# Tuning a helical minibinder against a branched-chain amino acid aminotransferase

The target was a branched-chain amino acid aminotransferase from Cytophagales, possibly just one domain of it, and the binder was a 69-residue miniprotein. All structures and binding outcomes here were computed, and none was tested experimentally.

Target sequence: MKKGIYILIGTALWLSSCTGGSKNTDAVISETASTTGHYGEFVSVDRAVTVSEMFTTLQQTGSFDGKVKGEISEVCKSKGCWMTLELPDGNKMRVTFKDYSFFVPTQSSGYMAVIEGKAARTITDVETLRHFAEDEGLPSAEIQKINSPKEEYTFEAEGVLIQEI

Starting design: DELKKLKFLEKFLKNFFKNPEHWQNISMQELYITFKGRGGGVSYEQFKKIYKKYKKKYEKLLKKLKKQQ

Folding the sequences together gives this model.
């Protein structure tokens, strides 16, 4: 009798978590478990630099190659095709995935990530920015307000490890 | 050289257009910024011309696949 209870306790824990009051709890746990983990190539946490350290390198040389640890700010809400990390100057760095070969969960915002790959600083001149605006259909008055080049930062991730904060 | 720049652009666009989820959710302008950040060396106007060619090709392919299902 006691030996059968041990087996049933294991089964009962599984069945008890299926009762009605646990619905919201199970959904939260399932959502967290489906968010953390490895996406793309495996990424170890060793030798990851901070976003600030990476940003300094980007400002000095225009490129960075390595691992970065930072909080995920935004994720493409449609399919997780890109995400962002916040930079020390308040701007955001767009993270895209190598060969467009993988996605991150759309619920990844607020999680800590370790990303591995290459970052670059890109400067878009005024003429090109105005062509963007023309292609978007903006009125001439709005296009005429575009008078400065735009500096942007991108990261091509070969892999992403998502962890809880 | 020019040939290397065009081969890089073509490889970049082929990888992008393989998955409809990407080109349905990422604008051409956003993609150009990413391409430039990866060392792409063509003008926006040349990028746009070739992007539109690939988009039309893959839209036709997707339509054929859906019609066969």
């Amino acid at each position: 009798m006691k030996k059968g209870i041990y087996i049933l306790i294991g089964t009962a824990l599984w069945l008890s978590s299926c009762t009605g009051g646990s619905k919201n709890t199970d959904a939260v746990i399932s959502e967290t478990a489906s968010t953390t983990g490895h996406y793309g190539e495996f990424v170890s946490v060793d030798r990851a630099v901070t976003v600030s350290e990476m940003f300094t390198t980007l400002q000095q040389t225009g490129s960075f190659d390595g691992k970065v640890k930072g909080e995920i700010s935004e994720v493409c809400k449609s399919k997780g095709c890109w995400m962002t990390l916040e930079l020390p100057d308040g701007n955001k760095m767009r993270v895209t995935f190598k060969d467009y070969s993988f996605f991150v969960p759309t619920q990844s915002s607020g999680y800590m990530a370790v990303i591995e790959g290459k970052a670059a600083r890109t400067i878009t001149d005024v003429e090109t920015l105005r062509h963007f605006a023309e292609d978007e259909g903006l009125p001439s008055a709005e296009i005429q307000k575009i008078n400065s080049p735009k500096e942007e930062y991108t990261f091509e991730a070969e892999g992403v490890l998502i962890q809880e904060i | 050289d020019e040939l290397k720049k065009l081969k890089f652009l073509e490889k970049f666009l082929k990888n992008f257009f393989k998955n409809p989820e990407h080109w349905q959710n990422i604008s051409m302008q956003e993609l150009y910024i990413t391409f430039k950040g990866r060392g792409g060396g063509v003008s926006y106007e040349q990028f746009k011309k070739i992007y539109k060619k690939y988009k039309k090709k893959y839209e036709k392919l997707l339509k054929k696949l859906k019609k066969q299902q």

The starting design spanned three parts of the target. At the target's loops, binder Phe12, Phe16, His22 and Leu31 gathered around Tyr100, while Asn15 hydrogen-bonded to Asp99 and Asn25 to Ser78. Binder Glu21 formed a salt bridge with Lys79, and Ile26 rested on Cys81.

Across the target's strands, the binder's third helix paired Glu30 with Arg94 and Arg38 with Glu156, and set Thr34 against Thr96. At the target's helical patch, binder Gln29, Tyr32, Ile33 and Tyr44 surrounded Phe132, with Glu45 reaching His131 and Lys48 reaching Asp135.

Each mutant was built on the working design, meaning the best so far, and compared with it. All changes refer to binder positions.

## 1. F12A + E21W

With F12A + E21W, the binder was predicted to bind far worse, and no reliable pose emerged. Alanine removed the first-helix ring that had met target Tyr100. Tryptophan, in the second helix, replaced the acid paired with target Lys79 with a bulky neutral group. Either could have been responsible.

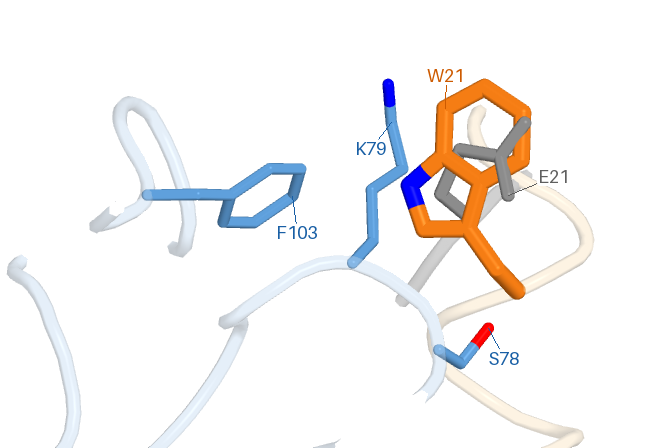
E21W near target Ser78, Lys79 and Phe103, with the old side chain gray, the new one orange and target residues blue. Each close-up shows one of several predicted models, with close polar atoms joined by dashes; the text counts only contacts that most of the models share.

## 2. G37R + Y44S

The G37R + Y44S mutant was predicted to bind much worse, with its placement left uncertain. Binder Gly37 had grazed target Ala120, Thr122 and Thr154, possibly leaving little room for arginine. In the fourth helix, serine was too short to replace Tyr44, which had covered target Thr128, His131 and Phe132 and hydrogen-bonded to Asp135.

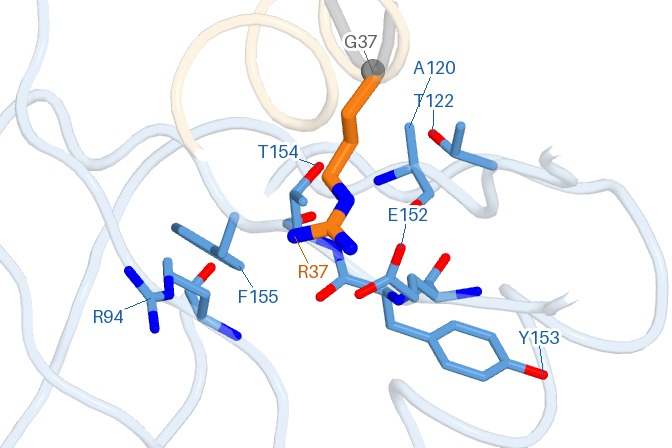
G37R laid onto the earlier design's pose, near target Ala120, Thr122 and Thr154.

## 3. K36A + G37E

K36A + G37E also made predicted binding far worse, and the complex could not be modelled with confidence. Binder Lys36 had only brushed target Thr122, so shortening it removed little direct contact. Since charges of both signs had now accompanied a loss at position 37, crowding against the target's strands seemed plausible, though unproven.

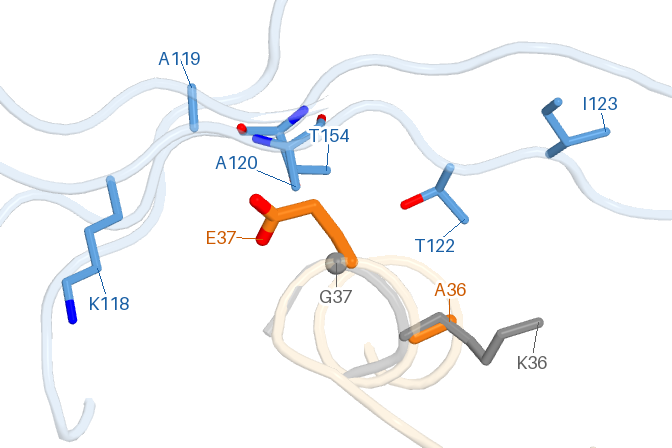
G37E and K36A laid onto the earlier design's pose, near target Ala120, Thr122 and Thr154.

## 4. I33A + Y44M

Combining I33A + Y44M gave a mutant expected to bind much worse, with no dependable pose. Both original residues had pressed against target Phe132. Alanine offered less nonpolar surface, and methionine had neither tyrosine's ring nor its hydroxyl for target Asp135, so the same patch probably suffered twice.

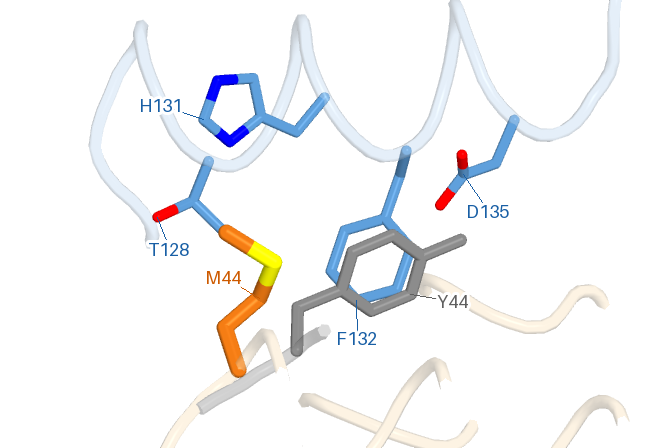
Y44M beside target Thr128, His131, Phe132 and Asp135.

## 5. N15F + E45R

For N15F + E45R, predicted binding was far worse and the binder's position was unresolved. Binder Asn15 had hydrogen-bonded to target Asp99, which a phenylalanine side chain cannot do. The other change reversed the charge of the residue bonded to target His131. Their effects could not be separated.

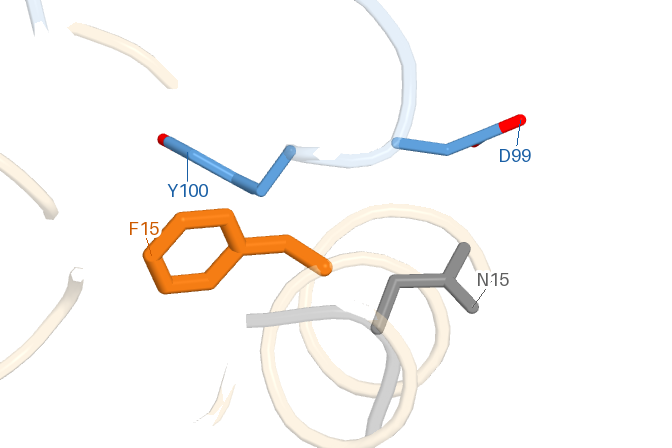
N15F laid onto the earlier design's pose, near target Asp99 and Tyr100.

## 6. I26A + L31F

The I26A + L31F mutant was predicted to bind far worse and found no convincing placement. Alanine shortened the binder loop residue that had rested on target Cys81, while phenylalanine enlarged a third-helix residue next to target Tyr100. The pair may have opened a gap in one place and crowded another.

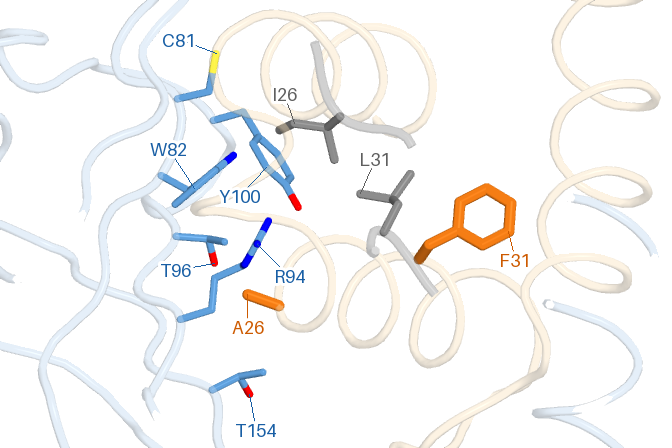
I26A and L31F laid onto the earlier design's pose, near target Cys81, Trp82 and Tyr100.

## 7. E21Y + Y44I

E21Y + Y44I was predicted to bind worse. Binder Tyr21 still touched target Lys79 and reached Ser17, but lacked the salt bridge and the Phe103 contact. Binder Ile44 kept target Thr128 and Phe132 while losing His131 and the hydrogen bond to Asp135. Nonpolar packing apparently replaced only part of what the originals had supplied.

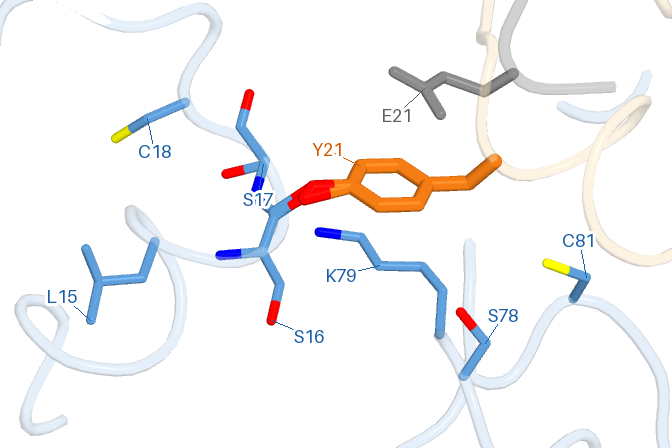
E21Y near target Ser17, Ser78 and Lys79.

## 8. I26V + E30D

With I26V + E30D, predicted binding stayed about the same, and the mutant was not adopted. Binder Val26 left target Cys81 and only grazed Trp82. The shorter acid, Asp30, kept the salt bridge to target Arg94 and also packed against it. Elsewhere, binder Asn25 gained target Cys76 and binder Leu31 lost Tyr100, so gains and losses may have balanced.

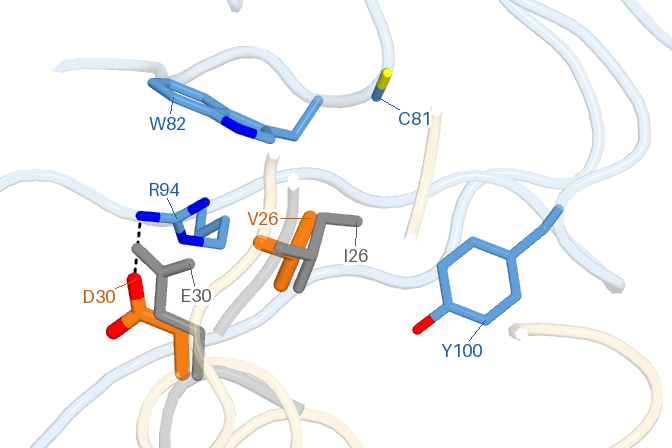
I26V and E30D near target Cys81, Trp82, Arg94 and Tyr100.

## 9. N25P + Y32L

The N25P + Y32L mutant was predicted to bind much worse. Binder Pro25 lay against target Cys76, Ser78 and Cys81, but could not keep the hydrogen bond to Ser78 and may have strained the second helix. Binder Leu32 still met target Phe132.

The surrounding contacts shifted too. Binder His22 lost target Cys81 and binder Ile33 lost Phe132, which new contacts from Gln29 to target Glu136 and from Lys36 to target Thr122 apparently did not offset.

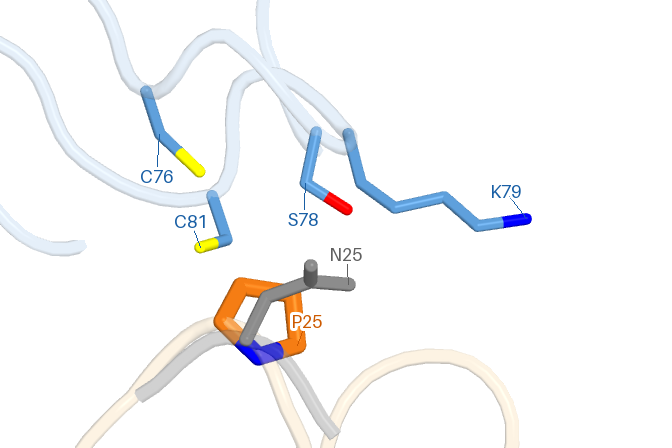
N25P beside target Cys76, Ser78, Lys79 and Cys81.

## 10. I33M + E45Q

I33M + E45Q led to far worse predicted binding, without a trustworthy pose. Methionine kept position 33 nonpolar beside target Phe132 but gave up isoleucine's compact, branched shape. Glutamine could in principle still hydrogen-bond to target His131. The old contacts did not explain so large a loss from such mild changes.

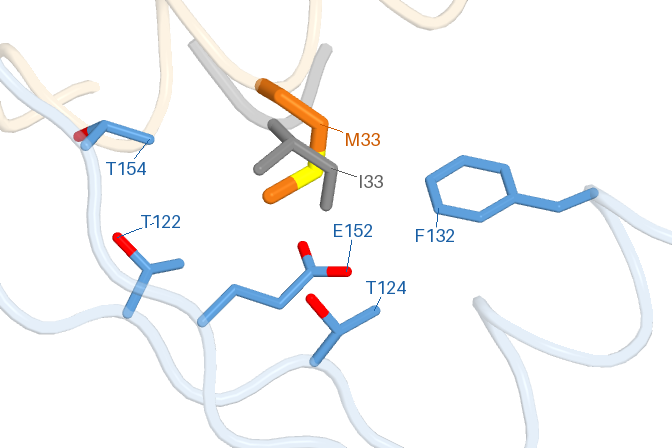
I33M near target Thr124, Phe132 and Glu152.

## 11. F16M + I26R

For F16M + I26R, predicted binding was essentially unchanged, and the working design stayed. Binder Met16 took over the contact with target Tyr100. Binder Arg26 packed against target Trp82 instead of Cys81, though it brought a like charge close to Arg94, and binder Leu31 lost Tyr100. Both changed positions appeared fairly tolerant.

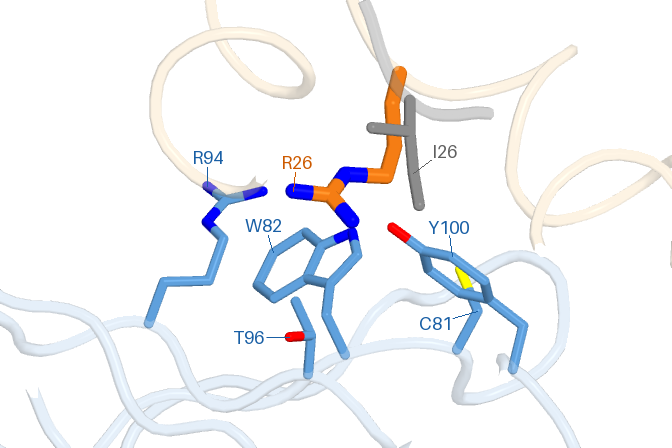
I26R near target Cys81, Trp82 and Arg94.

## 12. I33M + R38M

The I33M + R38M mutant was expected to bind far worse, and its pose was uncertain. Methionine at position 38 could reproduce neither the salt bridge to target Glu156 nor the hydrogen bond to Thr96. However, I33M had now appeared in two large losses, which cast suspicion on the altered shape beside target Phe132.

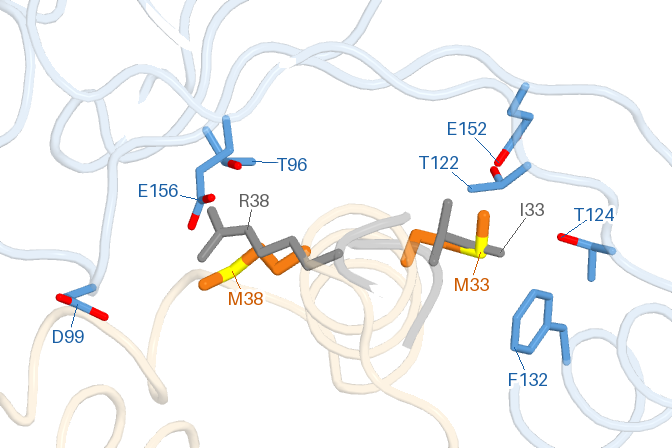
I33M and R38M near target Thr96, Phe132 and Glu156.

## 13. L31F + I33D

Pairing L31F + I33D made predicted binding much worse, again with no reliable placement. Aspartate put a charge where isoleucine had covered target Phe132, and near the target's acidic Glu152, a likely mismatch on both counts. The extra bulk beside target Tyr100 could also have contributed.

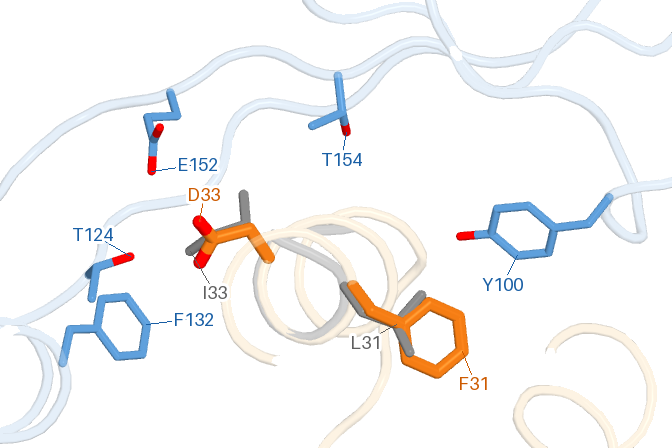
I33D and L31F laid onto the earlier design's pose, near target Tyr100, Phe132 and Glu152.

## 14. F16L + E45I

F16L + E45I was predicted to bind about as well as the working design and was not kept. Binder Leu16 still met target Tyr100, suggesting again that no ring was needed there. Binder Ile45 packed against target His131 without the hydrogen bond, so that bond looked dispensable. Binder Tyr32 gained target Thr128, while Phe12 and Leu31 lost their packing on target Tyr100.

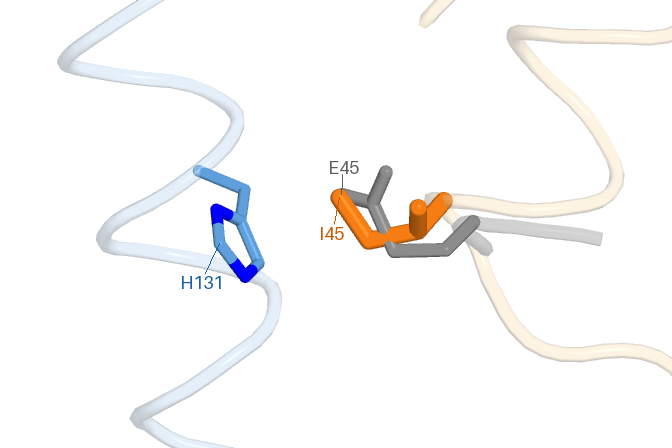
E45I beside target His131.

## 15. H22V + G41D

The H22V + G41D mutant was predicted to bind better and became the working design. Binder Val22 kept target Tyr100 and Phe103, while giving up Cys81 and the hydrogen bond to Tyr100's backbone. A compact nonpolar group may suit those two rings.

Binder loop position 41 had no steady target contact before or after, so any effect was probably indirect. Binder Phe12 and Thr34 also loosened from target Tyr100 and Thr96, respectively. With contacts mostly lost, they did not explain the gain.

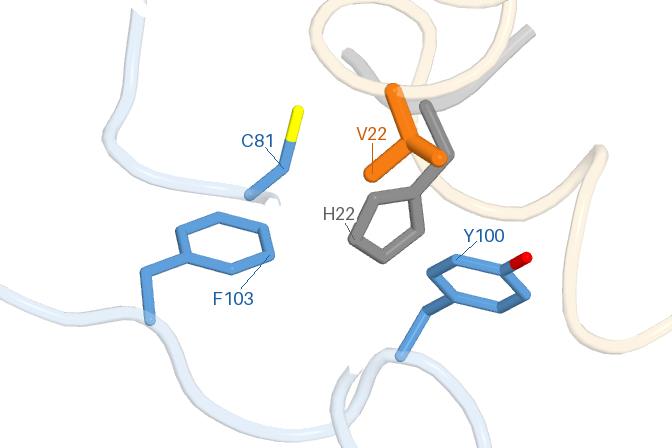
H22V beside target Cys81, Tyr100 and Phe103.

## 16. F12G + Y32R

With F12G + Y32R, predicted binding became far worse and no pose was convincing. Binder Phe12 had by now only grazed target Tyr100, but glycine could have destabilized the first helix. Arginine replaced a ring lying against target Phe132 with a flexible, charged chain, probably a poorer partner.

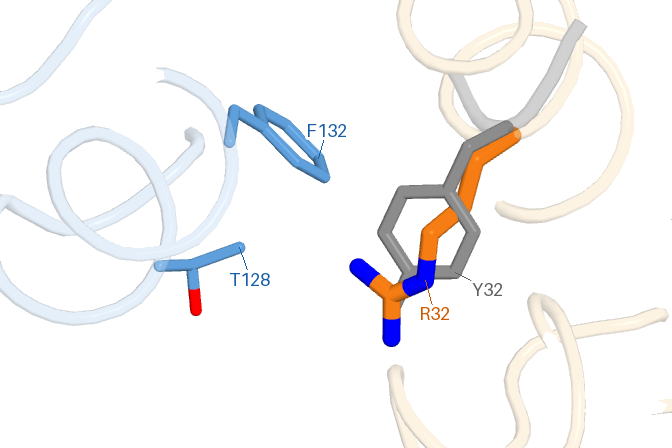
Y32R near target Thr128 and Phe132.

## 17. F12Y + E30D

F12Y + E30D was predicted to bind better, and both changes were carried forward. Binder Tyr12 packed against target Tyr100 and added a hydrogen bond to it. Binder Asp30 again both packed and paired with target Arg94.

Binder Asn25 gained target Cys76 and a backbone hydrogen bond to Trp82, and binder Ile33 reached Thr122, while binder Arg38 lost its bond to Thr96. E30D had earlier been part of a neutral pair, which hinted at a role for the tyrosine, but the partner and background had differed.

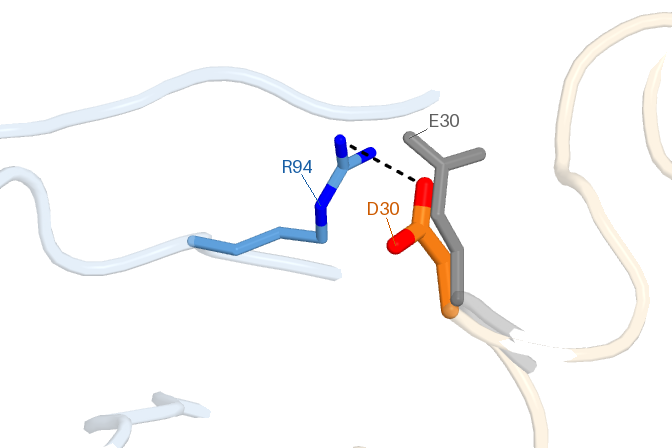
E30D beside target Arg94.

## 18. M28R + T34R

The M28R + T34R mutant was predicted to bind much worse. Both third-helix positions had made only glancing contact before. Binder Arg28 now formed a salt bridge with target Asp135, and binder Arg34 hydrogen-bonded to target Thr96 and the backbones of Arg94 and Phe155.

Meanwhile, binder Tyr32 gained target Thr128 and binder Tyr12 lost its packing on Tyr100. The added bonds may not have repaid the cost of fitting two large, charged groups into the interface.

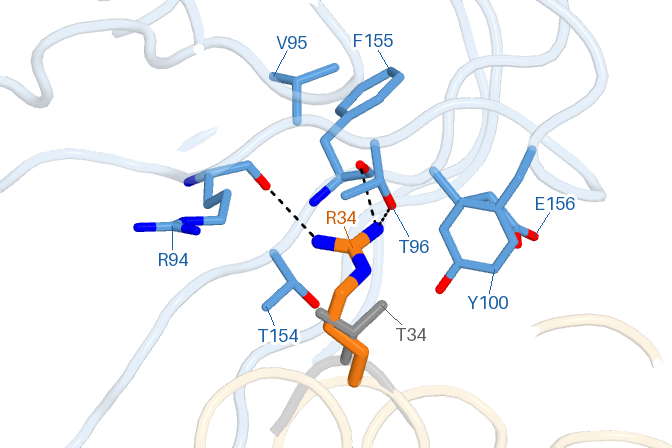
T34R near target Arg94, Thr96, Thr154 and Phe155.

## 19. I26M + R38Q

For I26M + R38Q, the prediction was better binding, and the mutant became the working design. Binder Ile26 had come to touch target Cys81, Trp82 and Tyr100, whereas the longer Met26 reached Thr96 instead. Binder Gln38 stayed against target Glu156 without a salt bridge, suggesting that the charge was unnecessary. The contacts offered no clear reason for the gain.

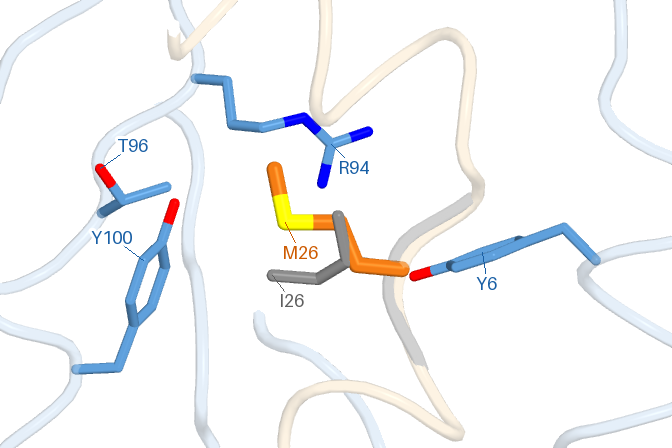
I26M, with the old binder laid onto the new pose, near target Arg94, Thr96 and Tyr100.

## The final design

The best design overall carried F12Y + H22V + I26M + E30D + R38Q + G41D. It had a confidently modelled interface and was predicted to bind far better than the start.

Final sequence: DELKKLKFLEKYLKNFFKNPEVWQNMSMQDLYITFKGQGGDVSYEQFKKIYKKYKKKYEKLLKKLKKQQ

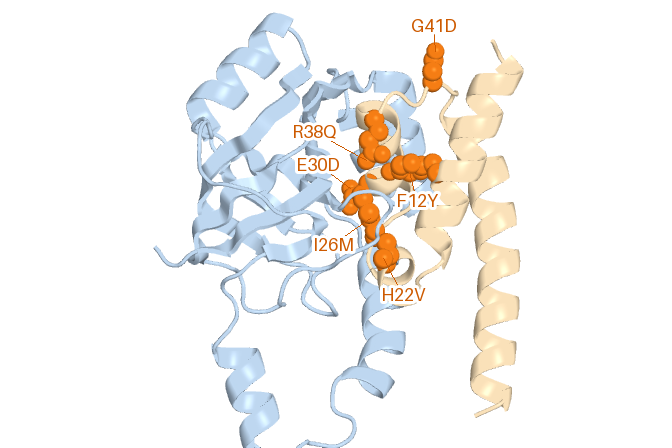
The final complex, with the target pale blue, the binder pale orange and side chains that differ from the start as orange spheres.

## What the target wants from a binder

Every change came in a pair, so preferences at single positions remain inferences.

Around target Tyr100 and Phe103, the predictions favored nonpolar packing with a well-placed hydrogen bond. That meant tyrosine at binder position 12, valine at 22, and phenylalanine, methionine or leucine at 16. They also favored keeping binder Asn15, Glu21 and Asn25 facing target Asp99, Lys79 and Ser78.

Around target Phe132, they favored retaining binder Tyr32, Ile33 and Tyr44, the last also bonding to Asp135. Every mutant that altered one of these was predicted to bind worse.

Along the target's strands, they favored an acid at binder position 30 for Arg94, with aspartate in the best design, and accepted neutral glutamine at 38. Position 26 tolerated varied side chains, with methionine in the best design.

The predictions argued against large or charged replacements for binder Gly37 and Thr34, phenylalanine at 31, and alanine or glycine at 12. Close fit appeared to matter more than extra salt bridges.